The target is an anti-sigma factor antagonist from Micromonospora.

Target sequence: MPVIRVGGDLAYTTASPLRSEIDRELQAGPATLVLDFANLQFIDSTGLSIIVHTWREGLRDGVTLRLRAVPRFLETILDMTGVTNLLARSTSGDAPLGTEPDGQPTVTA

Starting antibody Fv, with heavy (H:) and light (L:) chains each numbered sequentially: VH: EVQLVQSGAEVKKPGESLKISCKGSGYTFTDYRIGWVRQMPGKGLEWMGIIRLGYGITRYSPSFQGQVTISADKSITTAYLQWSSLKASDTAMYYCARSDKSSPSGAFDLWGQGTLVTVSS VL: DIVMTQTPLSSPVTLGQPASISCRSSQSVVDFEGYTGLSWLQQRPGQPPRLLIYEASKRDSGVPDRFSGSGAGTDFTLKISRVEAEDVGVYYCMQTFQVPYTFGGGTKVEIK

This is the structural model for those sequences.
């Protein structure tokens, strides 16, 4: 189960490494992809768009997107935009946030 | 000349294996998903599964999981549908179809001509 | 799984008269960005399926303008404004919003 660690700022000027890492991990054909936000400090509309786009393409390809260690400010944004409801409807995440093991490659935004 | 050309009709006996093909031409094969669809005689369409070329993703309808294998060979732009042991109930028309990976709707815009598989003793 | 329900099962129509086919999905097939994963397919007798309408309302290339699609969310309609002899066949709605992809049960259009 691939885990991508997203740290620092996830924004227009810093988003390209995350898009590249997601594409790389998806090429292996996983059933689940985890985004870990434990070290995320900032997100803008570009960053949110990456999460939504990854979720939508996962629906079409049968890849479950799971979010892990989501900080409070990101939870608020996901709730306000309705993304939380869409993710819950499609993924039914079984593991609690923040319980996924460490040790996976890290992508810093 | 953008097309999907399927292998010819097959007459088989129960228990035999079979691999049918779907060759894409006139377009960039790896930009598409290939889906397989079954149509039993006189019945509607049933989605069997897809393969997303480029990502190595293969997904099956729950009704067909474990019943068939979907695969592809990118070097000859061909997708496959395979049974290890055919049953009489596998008698049907089988279609392949493509969906552009960049399409917002995911619509299947091109269909093969179909492969009739007849399984009888 | 998203269940697609088509009505009617059969639509006998006088040549030159309109036909209307309904498709309902068990949950929304519209994504966060507003794109609809709903297509209409035509299958003429003895032929493979053919894409008619994508994104609920957009005609595929080469499809006559007597075919139109409408609807949003969970309720969708295909209309044929004036049925011609070549329109005889079975029409299917299909959702490609999420795996597993699913079809409606089909609607047979025939000339009475």
């Amino acid at each position: 189960m691939p885990v991508i660690r997203v740290g620092g700022d996830l924004a227009y000027t810093t988003a390209s490494p995350l898009r590249s890492e997601i594409d790389r991990e998806l090429q292996a054909g996983p059933a689940t992809l985890v985004l870990d936000f434990a070290n995320l400090q900032f997100i803008d509309s570009t960053g949110l768009s990456i999460i939504v786009h990854t979720w939508r393409e996962g629906l079409r390809d049968g890849v479950t997107l799971r979010l892990r260690a989501v900080p409070r400010f990101l939870e608020t944004i996901l709730d306000m935009t309705g993304v939380t409801n869409l993710l819950a409807r499609s993924t039914s995440g079984d593991a609690p946030l923040g319980t996924e093991p460490d040790g996976q490659p890290t992508v810093t935004a | 000349e953008v097309q999907l050309v399927q292998s010819g009709a097959e007459v088989k006996k129960p228990g035999e294996s079979l691999k049918i093909s779907c060759k894409g031409s006139g377009y960039t094969f790896t930009d598409y998903r290939i889906g397989w669809v079954r149509q039993m005689p006189g019945k509607g369409l049933e989605w069997m599964g897809i393969i997303r070329l480029g990502y190595g993703i293969t997904r099956y309808s729950p009704s067909f999981q474990g019943q068939v294998t979907i695969s592809a060979d990118k070097s000859i732009t061909t997708a496959y549908l395979q049974w290890s042991s055919l049953k009489a109930s596998d008698t049907a028309m089988y279609y392949c179809a493509r969906s552009d990976k960049s399409s917002p709707s995911g619509a299947f815009d091109l269909w093969g001509q179909g492969t009739l598989v007849t399984v009888s003793s | 799984d998203i269940v697609m329900t088509q009505t009617p099962l059969s639509s006998p129509v006088t040549l030159g008269q309109p036909a209307s086919i309904s498709c309902r999905s068990s949950q929304s097939v519209v994504d966060f960005e507003g794109y609809t994963g709903l297509s209409w397919l035509q299958q003429r007798p003895g032929q493979p399926p053919r894409l008619l309408i994508y994104e609920a309302s957009k005609r595929d290339s080469g499809v006559p303008d007597r075919f139109s699609g409408s609807g949003a969310g969970t309720d969708f309609t295909l209309k044929i404004s004036r049925v011609e002899a070549e329109d005889v066949g079975v029409y299917y709605c299909m959702q490609t919003f999420q795996v597993p992809y699913t079809f409606g049960g089909g609607t047979k259009v025939e000339i009475k």

All structures, and all gains, losses and ties in binding, are computed rather than measured.

## Round 1

H:Gly54, in CDR-H2, grazes target Gln27. Is binding lower or higher after H:Gly54→Lys?

Prediction: Neither; essentially the same, so glycine stays. The lysine forms a salt bridge with target Asp23, while H:Arg33 gains contact with target Arg60 and H:Ile57 loses target Asp61. These changes may offset one another.

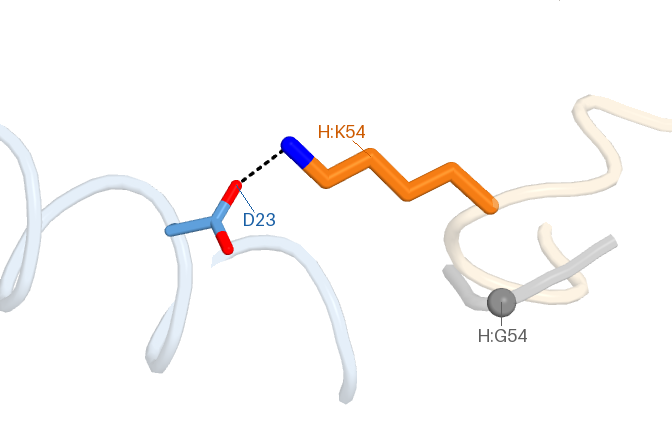
H:Gly54→Lys beside target Asp23, with the old residue gray, the new orange and the target's residues blue. Only one of the repeated predictions is pictured each time, with dashes for its possible hydrogen bonds; the discussion ignores those that don't recur across predictions.

## Round 2

L:Glu33, in CDR-L1, forms a salt bridge with target Arg56. What's the likely effect of L:Glu33→Asp?

Prediction: Likely a large loss in binding, so glutamate stays. The variant cannot be placed reliably on the target. Aspartate keeps the charge but is one carbon shorter, which suggests that reach matters.

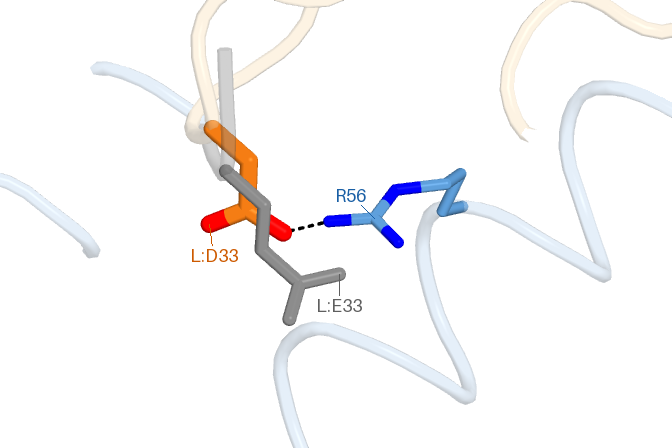
L:Glu33→Asp beside target Arg56.

## Round 3

H:Tyr55, in CDR-H2, hydrogen-bonds to target Asp23 and rests against Leu26 and Gln27. L:Gln98, in CDR-L3, contacts target Leu59. Is the variant with H:Tyr55→Gln and L:Gln98→Val worse at binding than the best design so far?

Prediction: Yes, far worse, and neither substitution is kept. No dependable bound structure emerges. Losing the ring that covers the target helix may hurt, but the two effects cannot be separated.

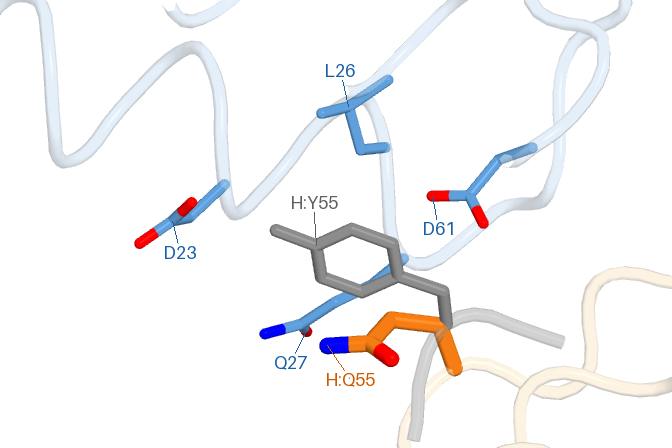
H:Tyr55→Gln laid onto the earlier design's pose, with target Asp23, Leu26, Gln27 and Asp61.

## Round 4

H:Arg59, in CDR-H2, hydrogen-bonds to the backbone of target Pro30, Asp61 and Gly62. If the H:Arg59→Ser variant were made, would it lose grip on the target?

Prediction: Yes, its grip would loosen greatly, so arginine stays. The binding geometry becomes uncertain. Serine is probably too short to span backbone groups that arginine reaches with its several hydrogen-bond donors.

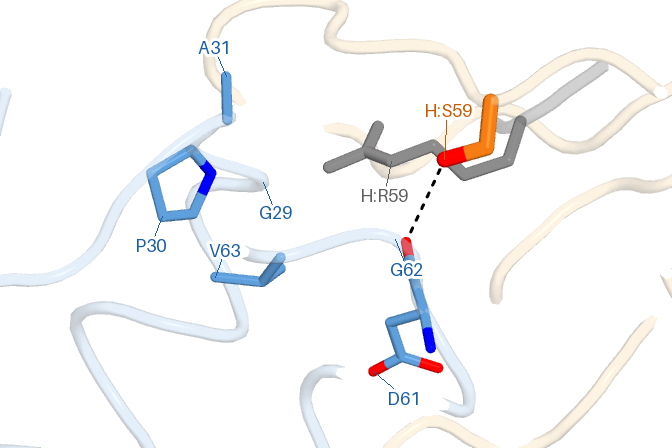
H:Arg59→Ser among target Gly29, Pro30, Ala31, Asp61, Gly62 and Val63.

## Round 5

H:Tyr55 meets target Asp23, Leu26 and Gln27, while L:Phe32, in CDR-L1, lies against target Val52, Thr81, Val83 and Leu86. Do H:Tyr55→Val and L:Phe32→Asp make the antibody bind better?

Prediction: No, it binds far worse, and both are dropped. The complex cannot be modelled with confidence. A charge should be costly in that largely hydrophobic patch, and valine lacks tyrosine's hydroxyl and reach, so either could be responsible.

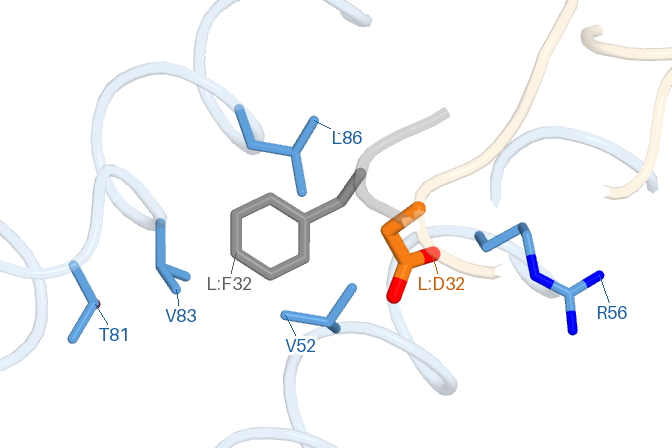
L:Phe32→Asp among target Val52, Arg56, Thr81, Val83 and Leu86.

## Round 6

H:Gly56, in CDR-H2, only brushes target Gln27 and Gly29, and L:Phe32 covers the hydrophobic patch around target Val83. Is binding lower or higher after H:Gly56→Gln with L:Phe32→Ile?

Prediction: Higher, and both carry forward. H:Gln56 makes a backbone-to-backbone hydrogen bond with target Gln27 and touches Ala28. L:Ile32 keeps target Val52, Val83 and Leu86, trading Thr81 for Gly82. H:Ser103 loses its backbone hydrogen bond to target Arg60. The gain could reflect the new bond, the branched side chain's fit, or both.

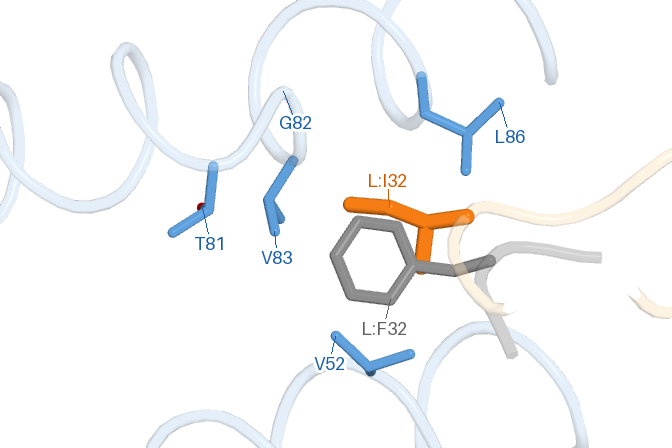
L:Phe32→Ile among target Val52, Thr81, Gly82, Val83 and Leu86.

## Round 7

L:Tyr101, in CDR-L3, leans on target Arg60 and hydrogen-bonds to its backbone. What's the likely effect of L:Tyr101→Phe?

Prediction: Likely a gain in binding, making this the best design so far. The ring still meets Arg60 without the hydroxyl, and the backbones of H:Ser103 and H:Ser105 gain hydrogen bonds to that residue. H:Arg33 loses its salt bridge to target Glu57, and L:Val99 loses target Asp61 and Gly62. Better seating of CDR-H3 may outweigh these losses.

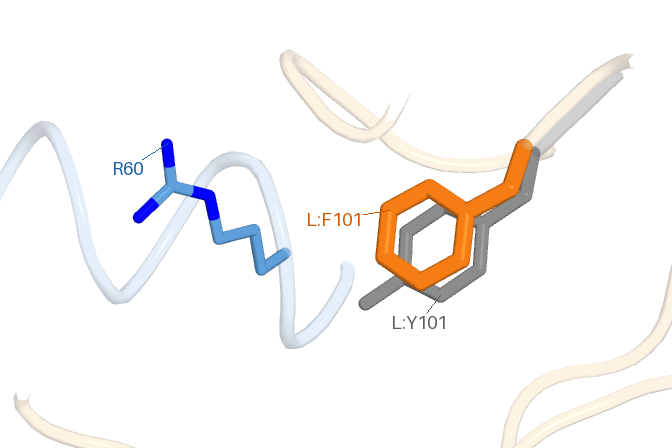
L:Tyr101→Phe beside target Arg60.

## Round 8

H:Arg52, in CDR-H2, forms salt bridges with target Glu57 and Asp61. L:Val99, in CDR-L3, shares a backbone hydrogen bond with target Leu59 and touches Arg60. Is the variant with H:Arg52→Tyr and L:Val99→Gln worse at binding than the best design so far?

Prediction: Yes, far worse, so neither is kept. No trustworthy placement is found. Removing a positive charge from an acidic site is a plausible cause, though L:Gln99 may contribute.

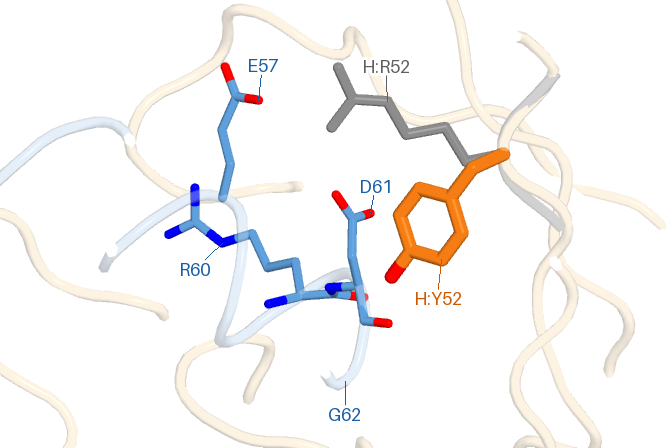
H:Arg52→Tyr laid onto the earlier design's pose, with target Glu57, Arg60, Asp61 and Gly62.

## Round 9

H:Lys101, in CDR-H3, makes only glancing contact with target Glu57. Would an H:Lys101→Pro variant lose grip on the target?

Prediction: No, its grip would tighten, and proline carries forward. It too hardly reaches Glu57, and H:Gln56 loses target Ala28, so the contacts do not explain the gain. Proline may stiffen the loop in a useful shape.

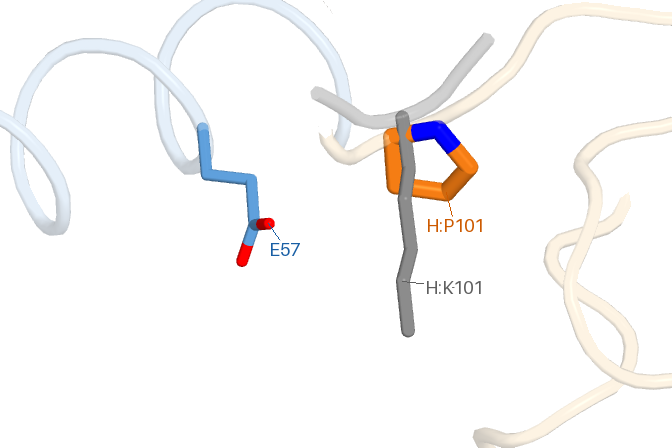
H:Lys101→Pro near target Glu57.

## Round 10

H:Tyr55 hydrogen-bonds to target Asp23 and contacts Leu26 and Gln27. L:Phe97, in CDR-L3, sits against target Trp55 and Leu59. Do H:Tyr55→Phe and L:Phe97→Trp improve binding?

Prediction: No, binding is far worse, and both are dropped. H:Phe55 keeps its packing but loses the hydrogen bond. L:Trp97 adds target Arg56, while L:Asp31, L:Ile32 and L:Glu33 lose target Trp55, Val83 and Val52, respectively. Both the missing hydroxyl and a disturbed CDR-L1 could matter.

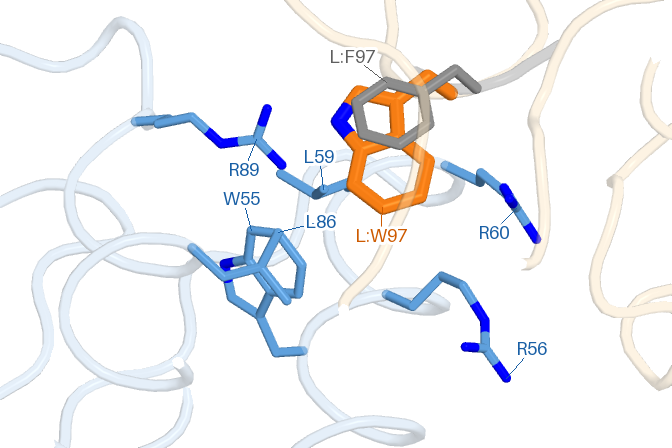
L:Phe97→Trp among target Trp55, Arg56, Leu59, Arg60, Leu86 and Arg89.

## Round 11

H:Arg52 pairs with target Glu57 and Asp61, and L:Ile32 nestles among target Val52, Gly82, Val83 and Leu86. What's the likely effect of H:Arg52→Phe with L:Ile32→Glu?

Prediction: Likely a large loss in binding, so neither is kept. The bound arrangement is unresolved. Losing salt bridges and placing an acid on a hydrophobic patch are both plausible costs, echoing rounds 8 and 5, but neither is isolated.

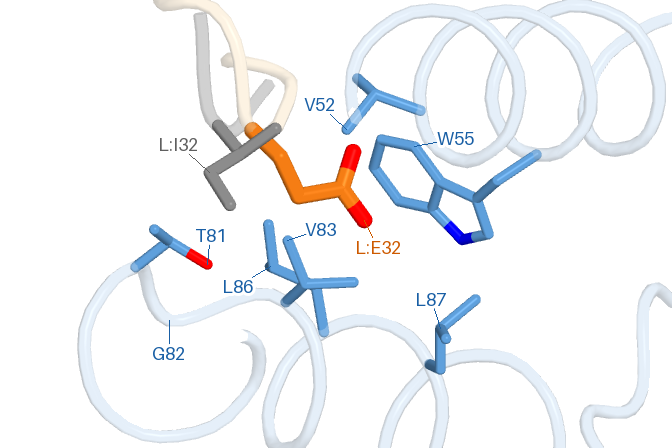
L:Ile32→Glu laid onto the earlier design's pose, with target Val52, Trp55, Thr81, Gly82, Val83, Leu86 and Leu87.

## Round 12

L:Gly37, in CDR-L1, just skims target Arg60. Is the L:Gly37→Glu variant worse at binding than the best design so far?

Prediction: Yes, far worse, so glycine stays. The glutamate forms a salt bridge with Arg60, and H:Arg33 regains target Glu57. However, H:Arg33 now lies near the like charge of Arg60, and L:Asp31 loses target Trp55. Repulsion and crowding may cost more than the bridges return.

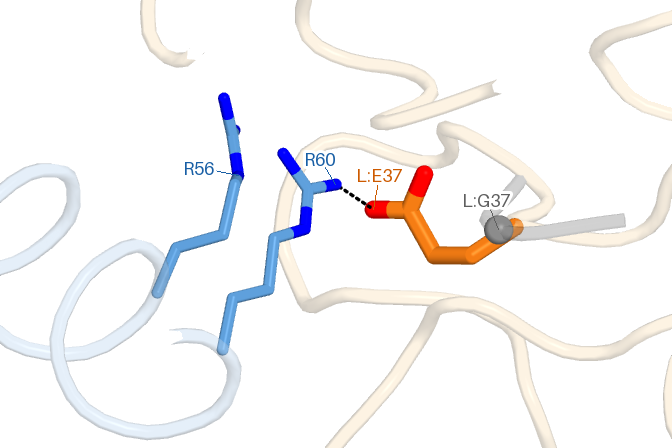
L:Gly37→Glu beside target Arg56 and Arg60.

## Round 13

L:Phe97 rests on Trp55 and Leu59 in a target helix. Would L:Phe97→Trp alone loosen the antibody's grip?

Prediction: Yes, its grip would loosen, so phenylalanine stays. Tryptophan again adds target Arg56, while L:Asp31 loses target Trp55 and L:Glu33 loses target Val52. The bigger ring may displace CDR-L1. The drop is smaller than in round 10, suggesting that removing the H:Tyr55 hydroxyl also hurts there.

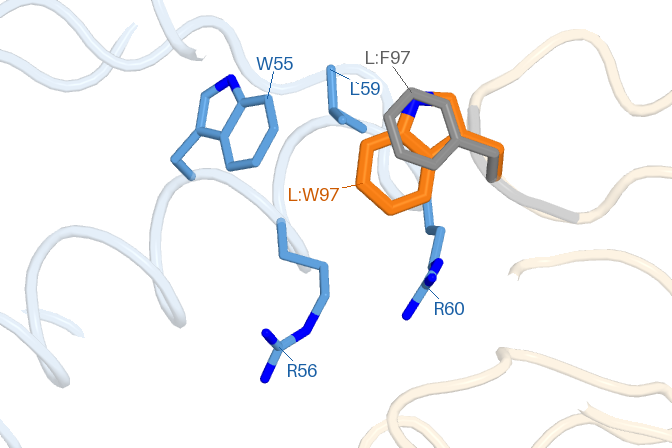
L:Phe97→Trp among target Trp55, Arg56, Leu59 and Arg60.

## Round 14

In the best design so far, L:Glu33 touches target Val52 as well as pairing with Arg56. Does L:Glu33→Asp improve binding in this setting?

Prediction: No, it binds worse, and glutamate stays. Aspartate keeps the salt bridge but loses Val52, while H:Arg33 regains target Glu57. As in round 2, the shorter side chain seems to fit less well despite its matching charge.

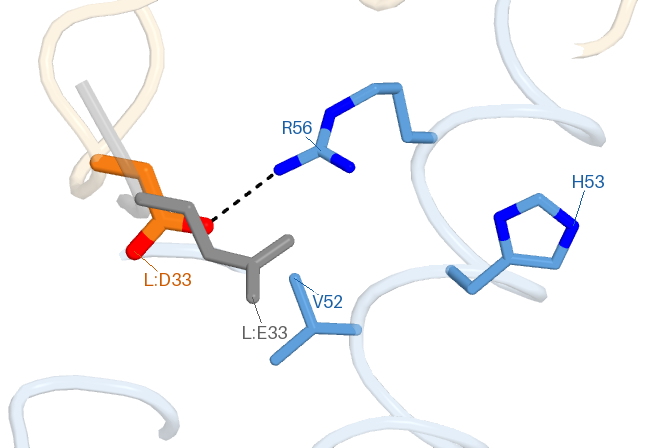
L:Glu33→Asp beside target Val52, His53 and Arg56.

## What the predictions favor

The best design of the series combines H:Gly56→Gln, H:Lys101→Pro, L:Phe32→Ile and L:Tyr101→Phe. It is predicted to bind far better than the start, with moderate confidence in its modelled interface.

Final sequence: VH: EVQLVQSGAEVKKPGESLKISCKGSGYTFTDYRIGWVRQMPGKGLEWMGIIRLGYQITRYSPSFQGQVTISADKSITTAYLQWSSLKASDTAMYYCARSDPSSPSGAFDLWGQGTLVTVSS VL: DIVMTQTPLSSPVTLGQPASISCRSSQSVVDIEGYTGLSWLQQRPGQPPRLLIYEASKRDSGVPDRFSGSGAGTDFTLKISRVEAEDVGVYYCMQTFQVPFTFGGGTKVEIK

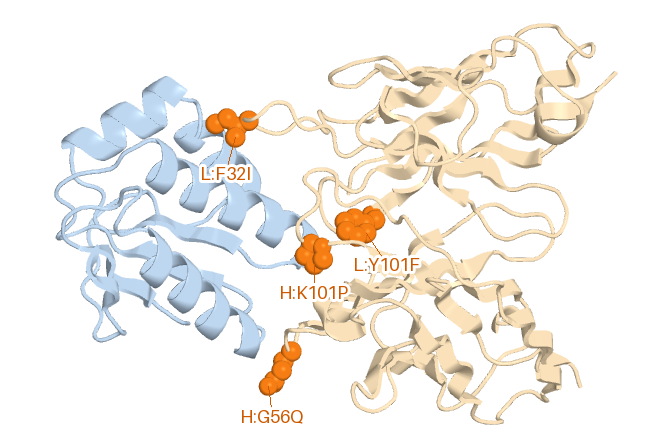
The whole final complex, with the target pale blue, the binder pale orange and side chains that differ from the start as orange spheres.

The predictions favor matching charges along the target helix that carries Arg56 to Asp61. H:Arg52 and H:Arg33 face its acids, L:Asp31 and the longer L:Glu33 face Arg56, and H:Arg59 holds backbone groups at its end and in nearby loops.

They also favor hydrophobic side chains of suitable size: L:Ile32 on target Val52, Val83 and Leu86, L:Phe97 on target Trp55 and Leu59, and L:Val99 and L:Phe101 against target Arg60. H:Tyr55 supplies both a ring and a hydroxyl near target Asp23. Proline is preferred at H:101, and H:Gln56 is supported only together with L:Ile32.

They disfavor shortening H:Arg59 or L:Glu33, enlarging L:Phe97 to tryptophan, and putting glutamate at L:37. On the evidence of paired substitutions only, they also argue against acids at L:32 and against replacing H:Arg52 or H:Tyr55.